# Redesigning a nanobody against a bacterial cation transporter

The target is a cation transporter from Gammaproteobacteria, possibly just one domain of it.

Target sequence: MNKEPSSPCACSGGNGQQTACASEQASTETTVFHVSNMDCRNEEALVRRTLEGMPGVERLLFDLPQRLLTISHREVSADALEQALNSVGMKAQAFRD

Starting nanobody: QVQLQESGGGLVQPGGSLRLSCAASGDVAIIARVGWYRQSPGKQRELVATIKRFEEGSHVYSVKGRFTISRENAKNAWYLQMNSLKPEDTGVYYCHARQLGGGNSWGQGTQVTVSS

Here is the predicted structure of the unmutated complex.
Amino acid sequence: MNKEPSSPCACSGGNGQQTACASEQASTETTVFHVSNMDCRNEEALVRRTLEGMPGVERLLFDLPQRLLTISHREVSADALEQALNSVGMKAQAFRD
Amino acid sequence: QVQLQESGGGLVQPGGSLRLSCAASGDVAIIARVGWYRQSPGKQRELVATIKRFEEGSHVYSVKGRFTISRENAKNAWYLQMNSLKPEDTGVYYCHARQLGGGNSWGQGTQVTVSS
């Protein structure tokens, strides 16, 4: 069950059998957030610093004129991303249903 | 804070087609979902088609695939393509936008009349 102890990793090999480190697969998801107080490069820099340190965040796209942030991510939920943004003072809401 | 304006309504013969347009203005960045509703004489307003802001078109049960909602790329406009029109499709068609945080906006409506 615990797929991971580990950081150490033997998993880095390109051998034909990769059994220990990977779960079956992790799908990349894309979530768009409206961040109402993300007005300028200072807020963009704060958001980058906050999110780029999170495991599973793969790509960030900023549209400052519309205050939109598009995040490509896997193995981290949109809720966790929203919480991280809110924890640093960004007023983020995910586009969901 | 979001304003919607419909256009494209009119008179059409049974079996014909129309394309309705909905243009949004104001605080359009917070639009989360757009829908088309219709109100026929003597009936309540009913959902016809809906689409999430970042999703491709969908169909709503009541019209069984004759109507398709779509959005124009990188614009604040949505369309309702109505094919194989029938007299029972006659009514006022409204564009609706749901916003992040729960706000709603409605257009003023455009009349569609299907008559031979």

The site spans the target's strand residues Val32, His34, Leu68, Gln93 and Ala94, helical Gln66, and loop residues Ser36, Phe95, Arg96 and Asp97. Both chains are numbered sequentially, not by an antibody scheme.

All structures and effects of sequence changes described here are computed, not measured. Each step changes the nanobody and is compared with the working design, the best one so far.

## Step 1: Phe54Tyr

The binder's Phe54, in CDR2, rests against the target's Val32 and Phe95, and tyrosine adds a hydroxyl to its ring. Predicted affinity is lower than the working design's. The variant has no reliable pose, but a polar group may be unwelcome beside two hydrophobic partners. Phe54 stays.

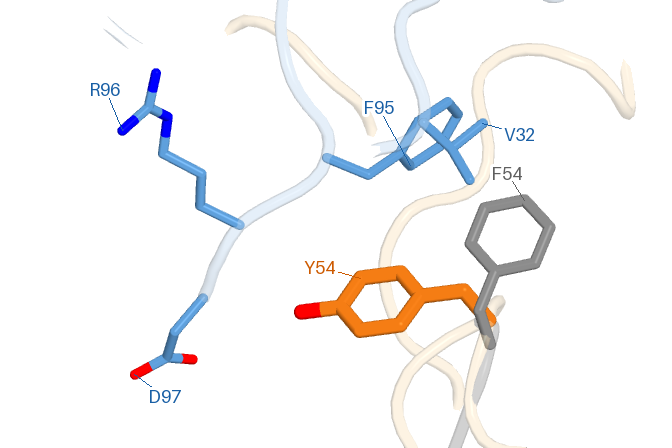
Phe54Tyr with target Val32 and Phe95, showing the old side chain in gray, the new in orange and the target in blue. Each close-up shows one of several predicted models, with close polar atoms joined by dashes; only those that persist from model to model count as bonds in the text.

## Step 2: Lys52Arg, Phe54Tyr and Leu100Ile

The binder's Lys52 lies against target Asp97, its Phe54 against Val32 and Phe95, and its CDR3 residue Leu100 against His34, Gln93 and Phe95. Predicted engagement fades sharply, and the pose is uncertain. The loss exceeds that from Phe54Tyr alone, but the other two changes cannot be judged separately. None is kept.

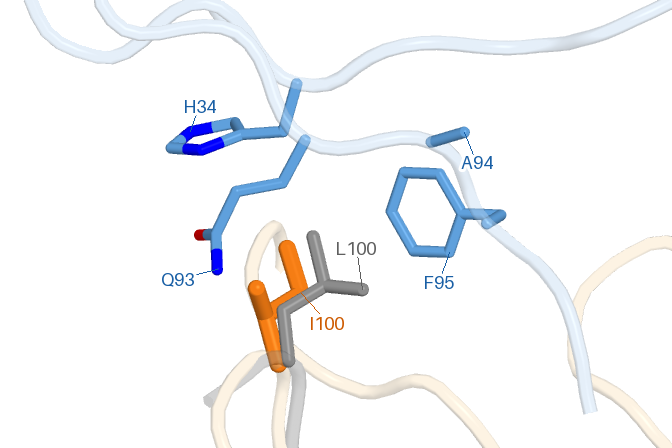
Leu100Ile with target His34, Gln93, Ala94 and Phe95.

## Step 3: Ile31Val, Lys52Arg and Glu55Arg

The binder's Ile31 only grazes target Phe95, its Lys52 meets Asp97, and its Glu55 has no lasting contact. By the model's reckoning, this variant is a stronger binder, and it becomes the working design.

Val31 still grazes Phe95. Arg52 lies against Asp97 and hydrogen-bonds to its backbone, while Arg55 brushes Phe95, Arg96 and Asp97. Arginine's extra hydrogen-bond donors and the removal of a negative charge near Asp97 may both help, though the credit belongs to the set.

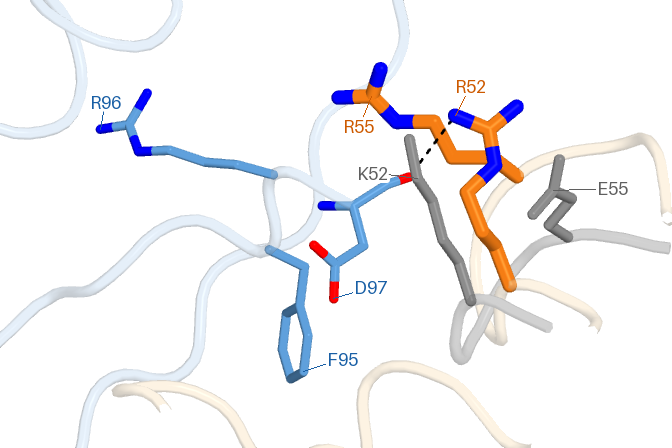
Lys52Arg and Glu55Arg with target Phe95, Arg96 and Asp97.

## Step 4: Val31Ile, Arg53Tyr and Leu100Ile

The binder's Val31 skims target Phe95, its Arg53 hydrogen-bonds to Gln66, and its Leu100 covers His34, Gln93 and Phe95. The computed verdict on binding is much worse, and the set is dropped. No dependable pose emerges. Losing the Gln66 bond is one possible cause among three simultaneous changes.

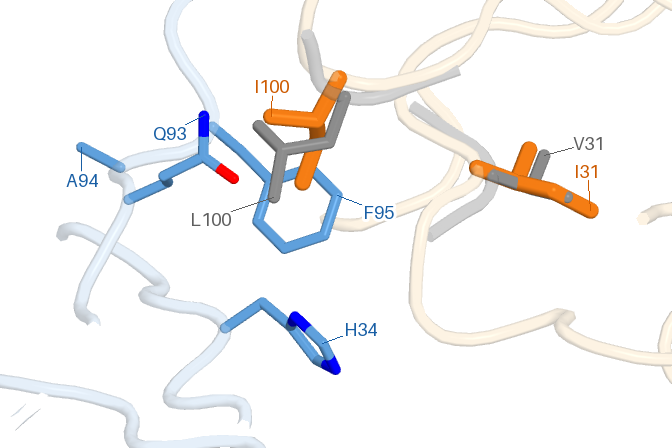
Leu100Ile and Val31Ile with target His34, Gln93, Ala94 and Phe95.

## Step 5: Arg53Tyr

Here the only change is to the binder's Arg53, the hydrogen-bond partner of target Gln66. Predicted affinity is far lower, and the variant cannot be placed with confidence. A rigid, neutral ring may be unable to stand in for a long, flexible, charged side chain. This change could by itself account for step 4, and Arg53 stays.

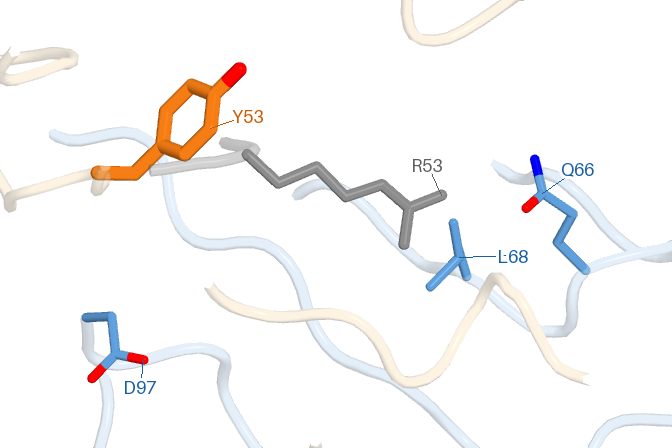
Arg53Tyr with target Gln66, Leu68 and Asp97.

## Step 6: Ala29Arg, Arg52Gln and Phe54Val

The binder's Ala29 sits against target Gln66, its Arg52 bonds to the Asp97 backbone, and its Phe54 covers Val32 and Phe95. Engagement is expected to fade steeply, so all three are discarded. The pose is unresolved. Crowding at 29, lost charge at 52 and lost hydrophobic surface at 54 are all plausible causes.

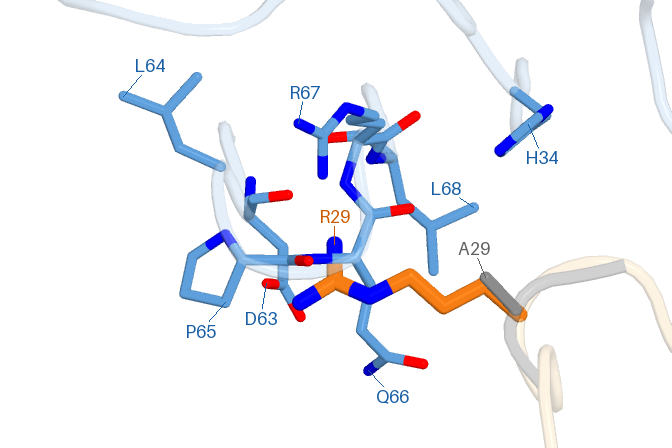
Ala29Arg with target His34, Pro65, Gln66, Arg67 and Leu68.

## Step 7: Phe54Glu

An acid replaces the binder's ring that lies on target Val32 and Phe95. The model rates this a far weaker binder and gives no trustworthy pose, so Phe54 remains. Together with step 1, this suggests a patch that prefers nonpolar contact: a hydroxyl is costly, and a charge that must shed its water is costlier.

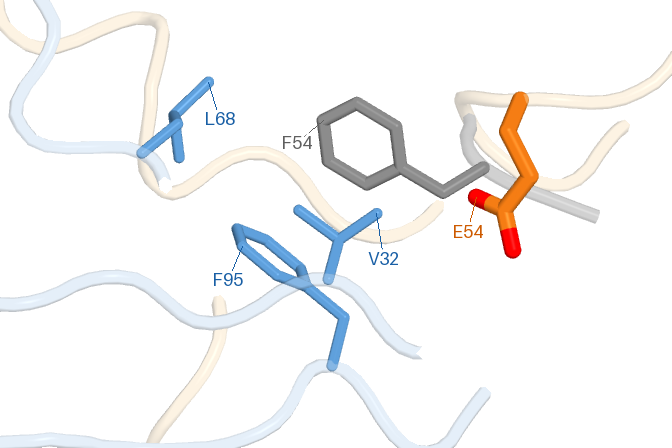
Phe54Glu with target Val32, Leu68 and Phe95.

## Step 8: Gly101Tyr

The binder's Gly101, in CDR3, has no side chain and makes no consistent contact. With tyrosine there, predicted binding improves, and the change is carried forward.

Tyr101 hydrogen-bonds to target His34 and packs against both His34 and Gln93. Since it is the only change, the gain is its own. The likely reason is that tyrosine offers these polar residues both a broad surface and a bonding partner, without sacrificing an existing side chain.

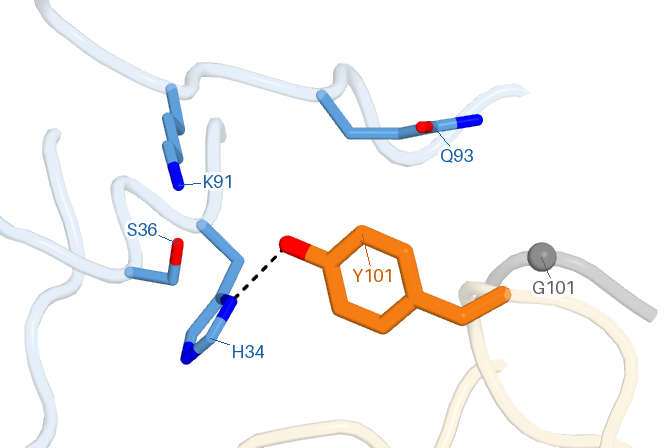
Gly101Tyr with target His34, Ser36, Lys91 and Gln93.

## Step 9: Arg55Lys, Leu100Arg and Tyr101Lys

The binder's Arg55 now leans on target Arg96. Its Leu100 touches His34, Gln93 and Phe95, and its Tyr101 engages His34 and Gln93. Modelled affinity is far lower, with no clear pose, and the set is rejected. Two flexible cations probably make poor substitutes for the CDR3 packing surface, though Arg55Lys may contribute too.

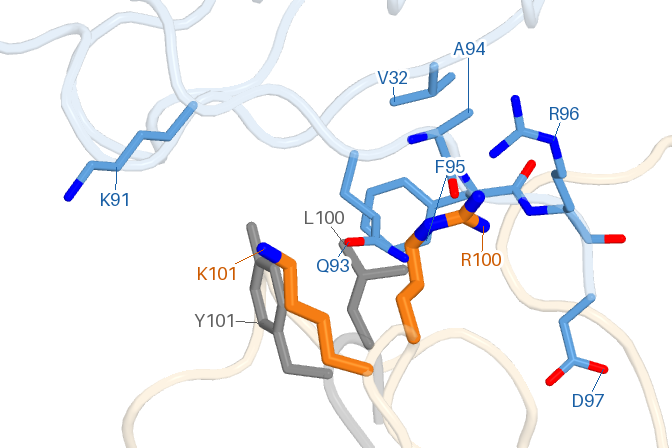
Leu100Arg and Tyr101Lys with target Lys91, Gln93, Ala94 and Phe95.

## Step 10: Arg53Tyr and Leu100Ile

In the working design, the binder's Arg53 only brushes target Gln66, while its Leu100 still meets His34, Gln93 and Phe95. Predicted engagement falls away sharply, no firm pose appears, and neither change is kept. Arg53Tyr was damaging alone, so this says little about isoleucine.

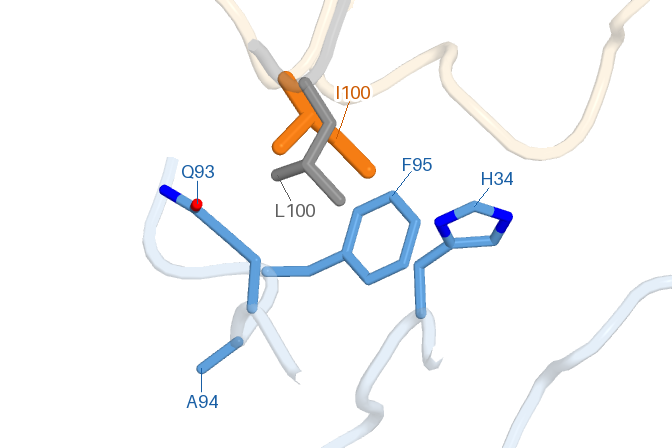
Leu100Ile with target His34, Gln93, Ala94 and Phe95.

## Step 11: Ile30Ala

The binder's Ile30, in CDR1, presses against target His34, and alanine trims it to a methyl group. By the model's estimate, the variant binds far more weakly. Its pose is uncertain, but alanine is probably too short to cover the histidine ring. Ile30 is retained.

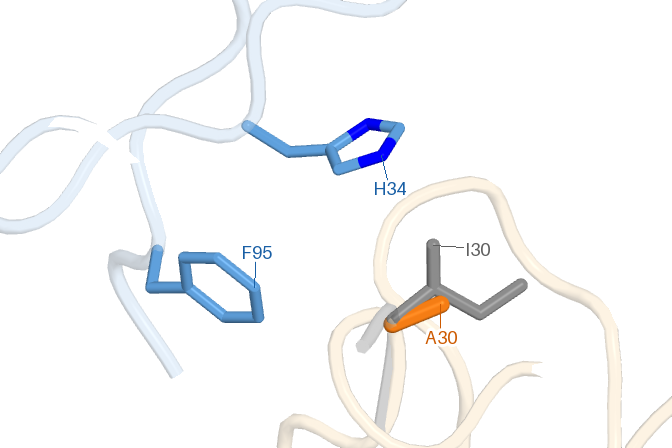
Ile30Ala with target His34 and Phe95.

## Step 12: Val34Met and Leu100Ile

The binder's Val34 makes no regular contact with the target, and its Leu100 lies across His34, Gln93 and Phe95. The computed verdict is improved binding, and both changes enter the working design.

Met34 also stays off the target, so contacts do not explain any part it plays. Ile100 keeps Gln93 and Phe95 but trades His34 for Ala94. Its branching close to the backbone may suit this stretch, although neither change is tested alone. The earlier losses with Leu100Ile all included a tyrosine at 53 or 54, each harmful by itself.

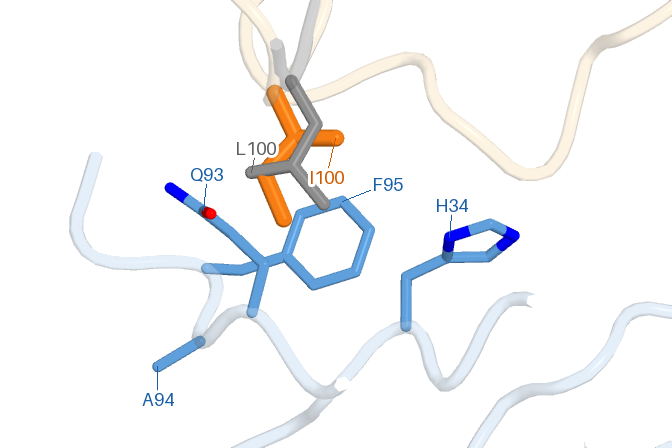
Leu100Ile with target His34, Gln93, Ala94 and Phe95.

## Step 13: Val31Ile, Arg53Tyr and Gln99Asn

The binder's Val31 grazes target Phe95, its Arg53 lightly touches Gln66, Leu68 and Phe95, and its Gln99 has no stable contact. Predicted affinity is much lower, the pose is unreliable, and the set is dropped. Arg53Tyr is again the likeliest cause, leaving the other two unjudged.

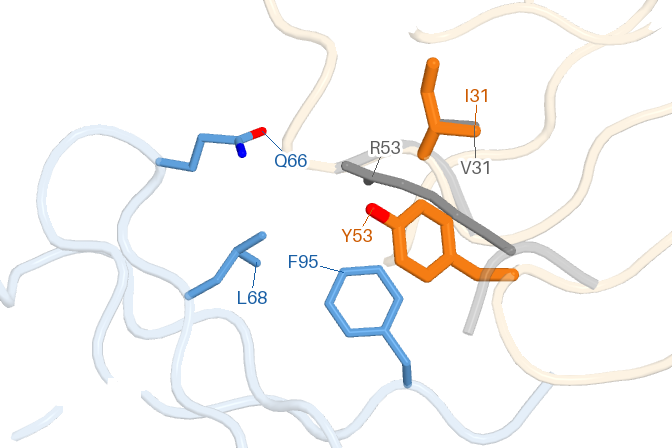
Arg53Tyr and Val31Ile with target Gln66, Leu68 and Phe95.

## Step 14: Arg53Tyr and Asn104Asp

The binder's Arg53 has the same light contacts, and its Asn104 has no persistent partner. Engagement is expected to weaken greatly, with no convincing pose, and the working design stands. Such faint contacts do not explain the repeated losses at 53. Arginine may support the loop's shape, or tyrosine may simply not fit.

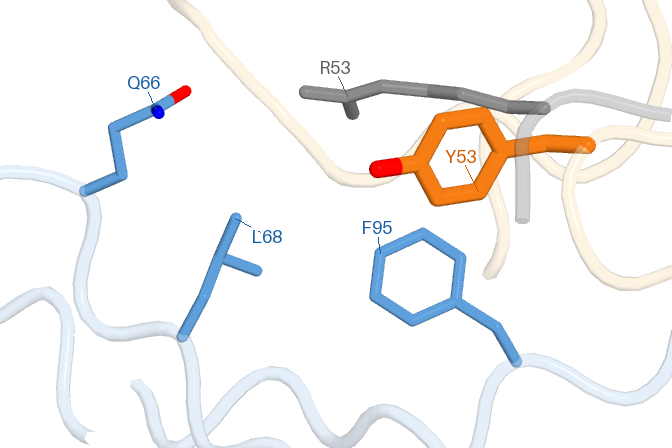
Arg53Tyr with target Gln66, Leu68 and Phe95.

## Step 15: Arg33Leu, Phe54Pro and Ile100Ser

The binder's Arg33 just reaches target Asp97, its Phe54 covers Val32 and Phe95, and its Ile100 lies along Gln93, Ala94 and Phe95. The model judges this a much weaker binder and cannot place it reliably, so nothing is kept. Two hydrophobic contacts with Phe95 shrink at once, a likely cost, and proline may also distort CDR2.

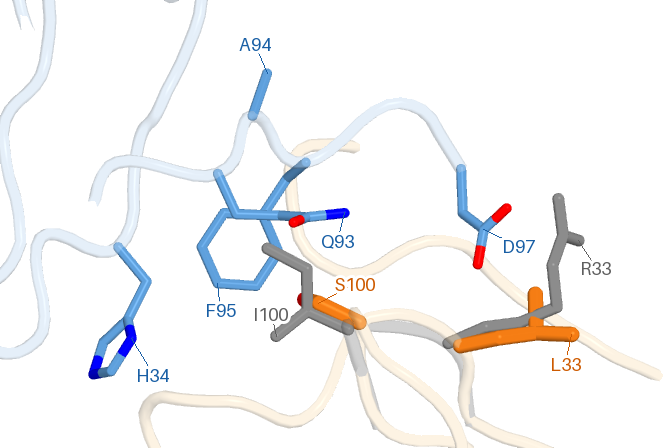
Ile100Ser and Arg33Leu with target Gln93, Ala94, Phe95 and Asp97.

## Step 16: Val31Ala, Ala32Leu and Arg52Glu

The binder's Val31 skims target Phe95, its Ala32 sits against that ring, and its Arg52 lies on Asp97. Predicted binding worsens greatly, no pose is secure, and the changes are discarded. Leucine may crowd Phe95 and glutamate may repel Asp97, but the effects cannot be separated.

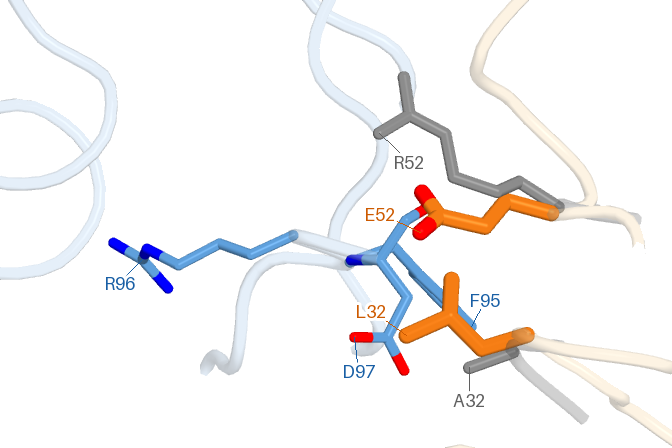
Ala32Leu and Arg52Glu with target Phe95, Arg96 and Asp97.

## What this target wants from a binder

The best design comes from step 12 and carries Ile31Val, Val34Met, Lys52Arg, Glu55Arg, Leu100Ile and Gly101Tyr. It is predicted to bind far better than the starting nanobody, with moderate confidence in the modelled interface.

Final nanobody: QVQLQESGGGLVQPGGSLRLSCAASGDVAIVARMGWYRQSPGKQRELVATIRRFREGSHVYSVKGRFTISRENAKNAWYLQMNSLKPEDTGVYYCHARQIYGGNSWGQGTQVTVSS

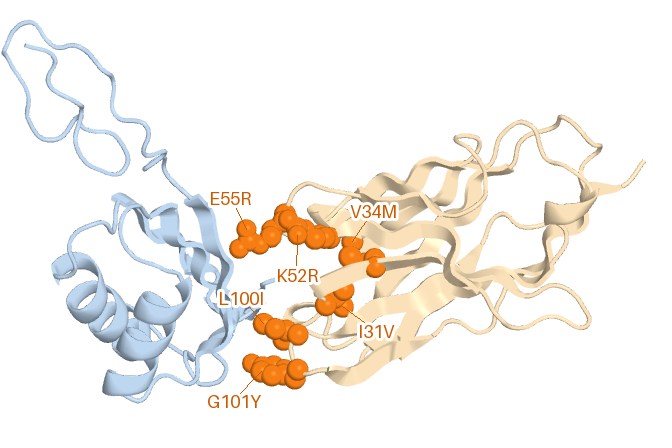
The whole final complex, with the target in pale blue, the binder in pale orange and side chains that differ from the start as orange spheres.

The predictions favor nonpolar cover for target Phe95, supplied by the binder's Ala32, Phe54 and Ile100, with Phe54 also reaching target Val32. At target His34, they favor a substantial hydrophobic side chain at binder position 30 and a tyrosine at 101 that can both pack and hydrogen-bond. Single changes support Ile30, Phe54 and Tyr101, as well as keeping Arg53 over tyrosine despite its light contacts.

Evidence from combined changes is less direct, but it favors arginine at binder position 52 beside target Asp97, and small residues at 29 and 32, against target Gln66 and Phe95. The predictions argue against polar or charged groups at 54, tyrosine at 53 and shortening Ile30. More tentatively, they also argue against an acid at 52, serine or arginine at 100, and lysine at 101.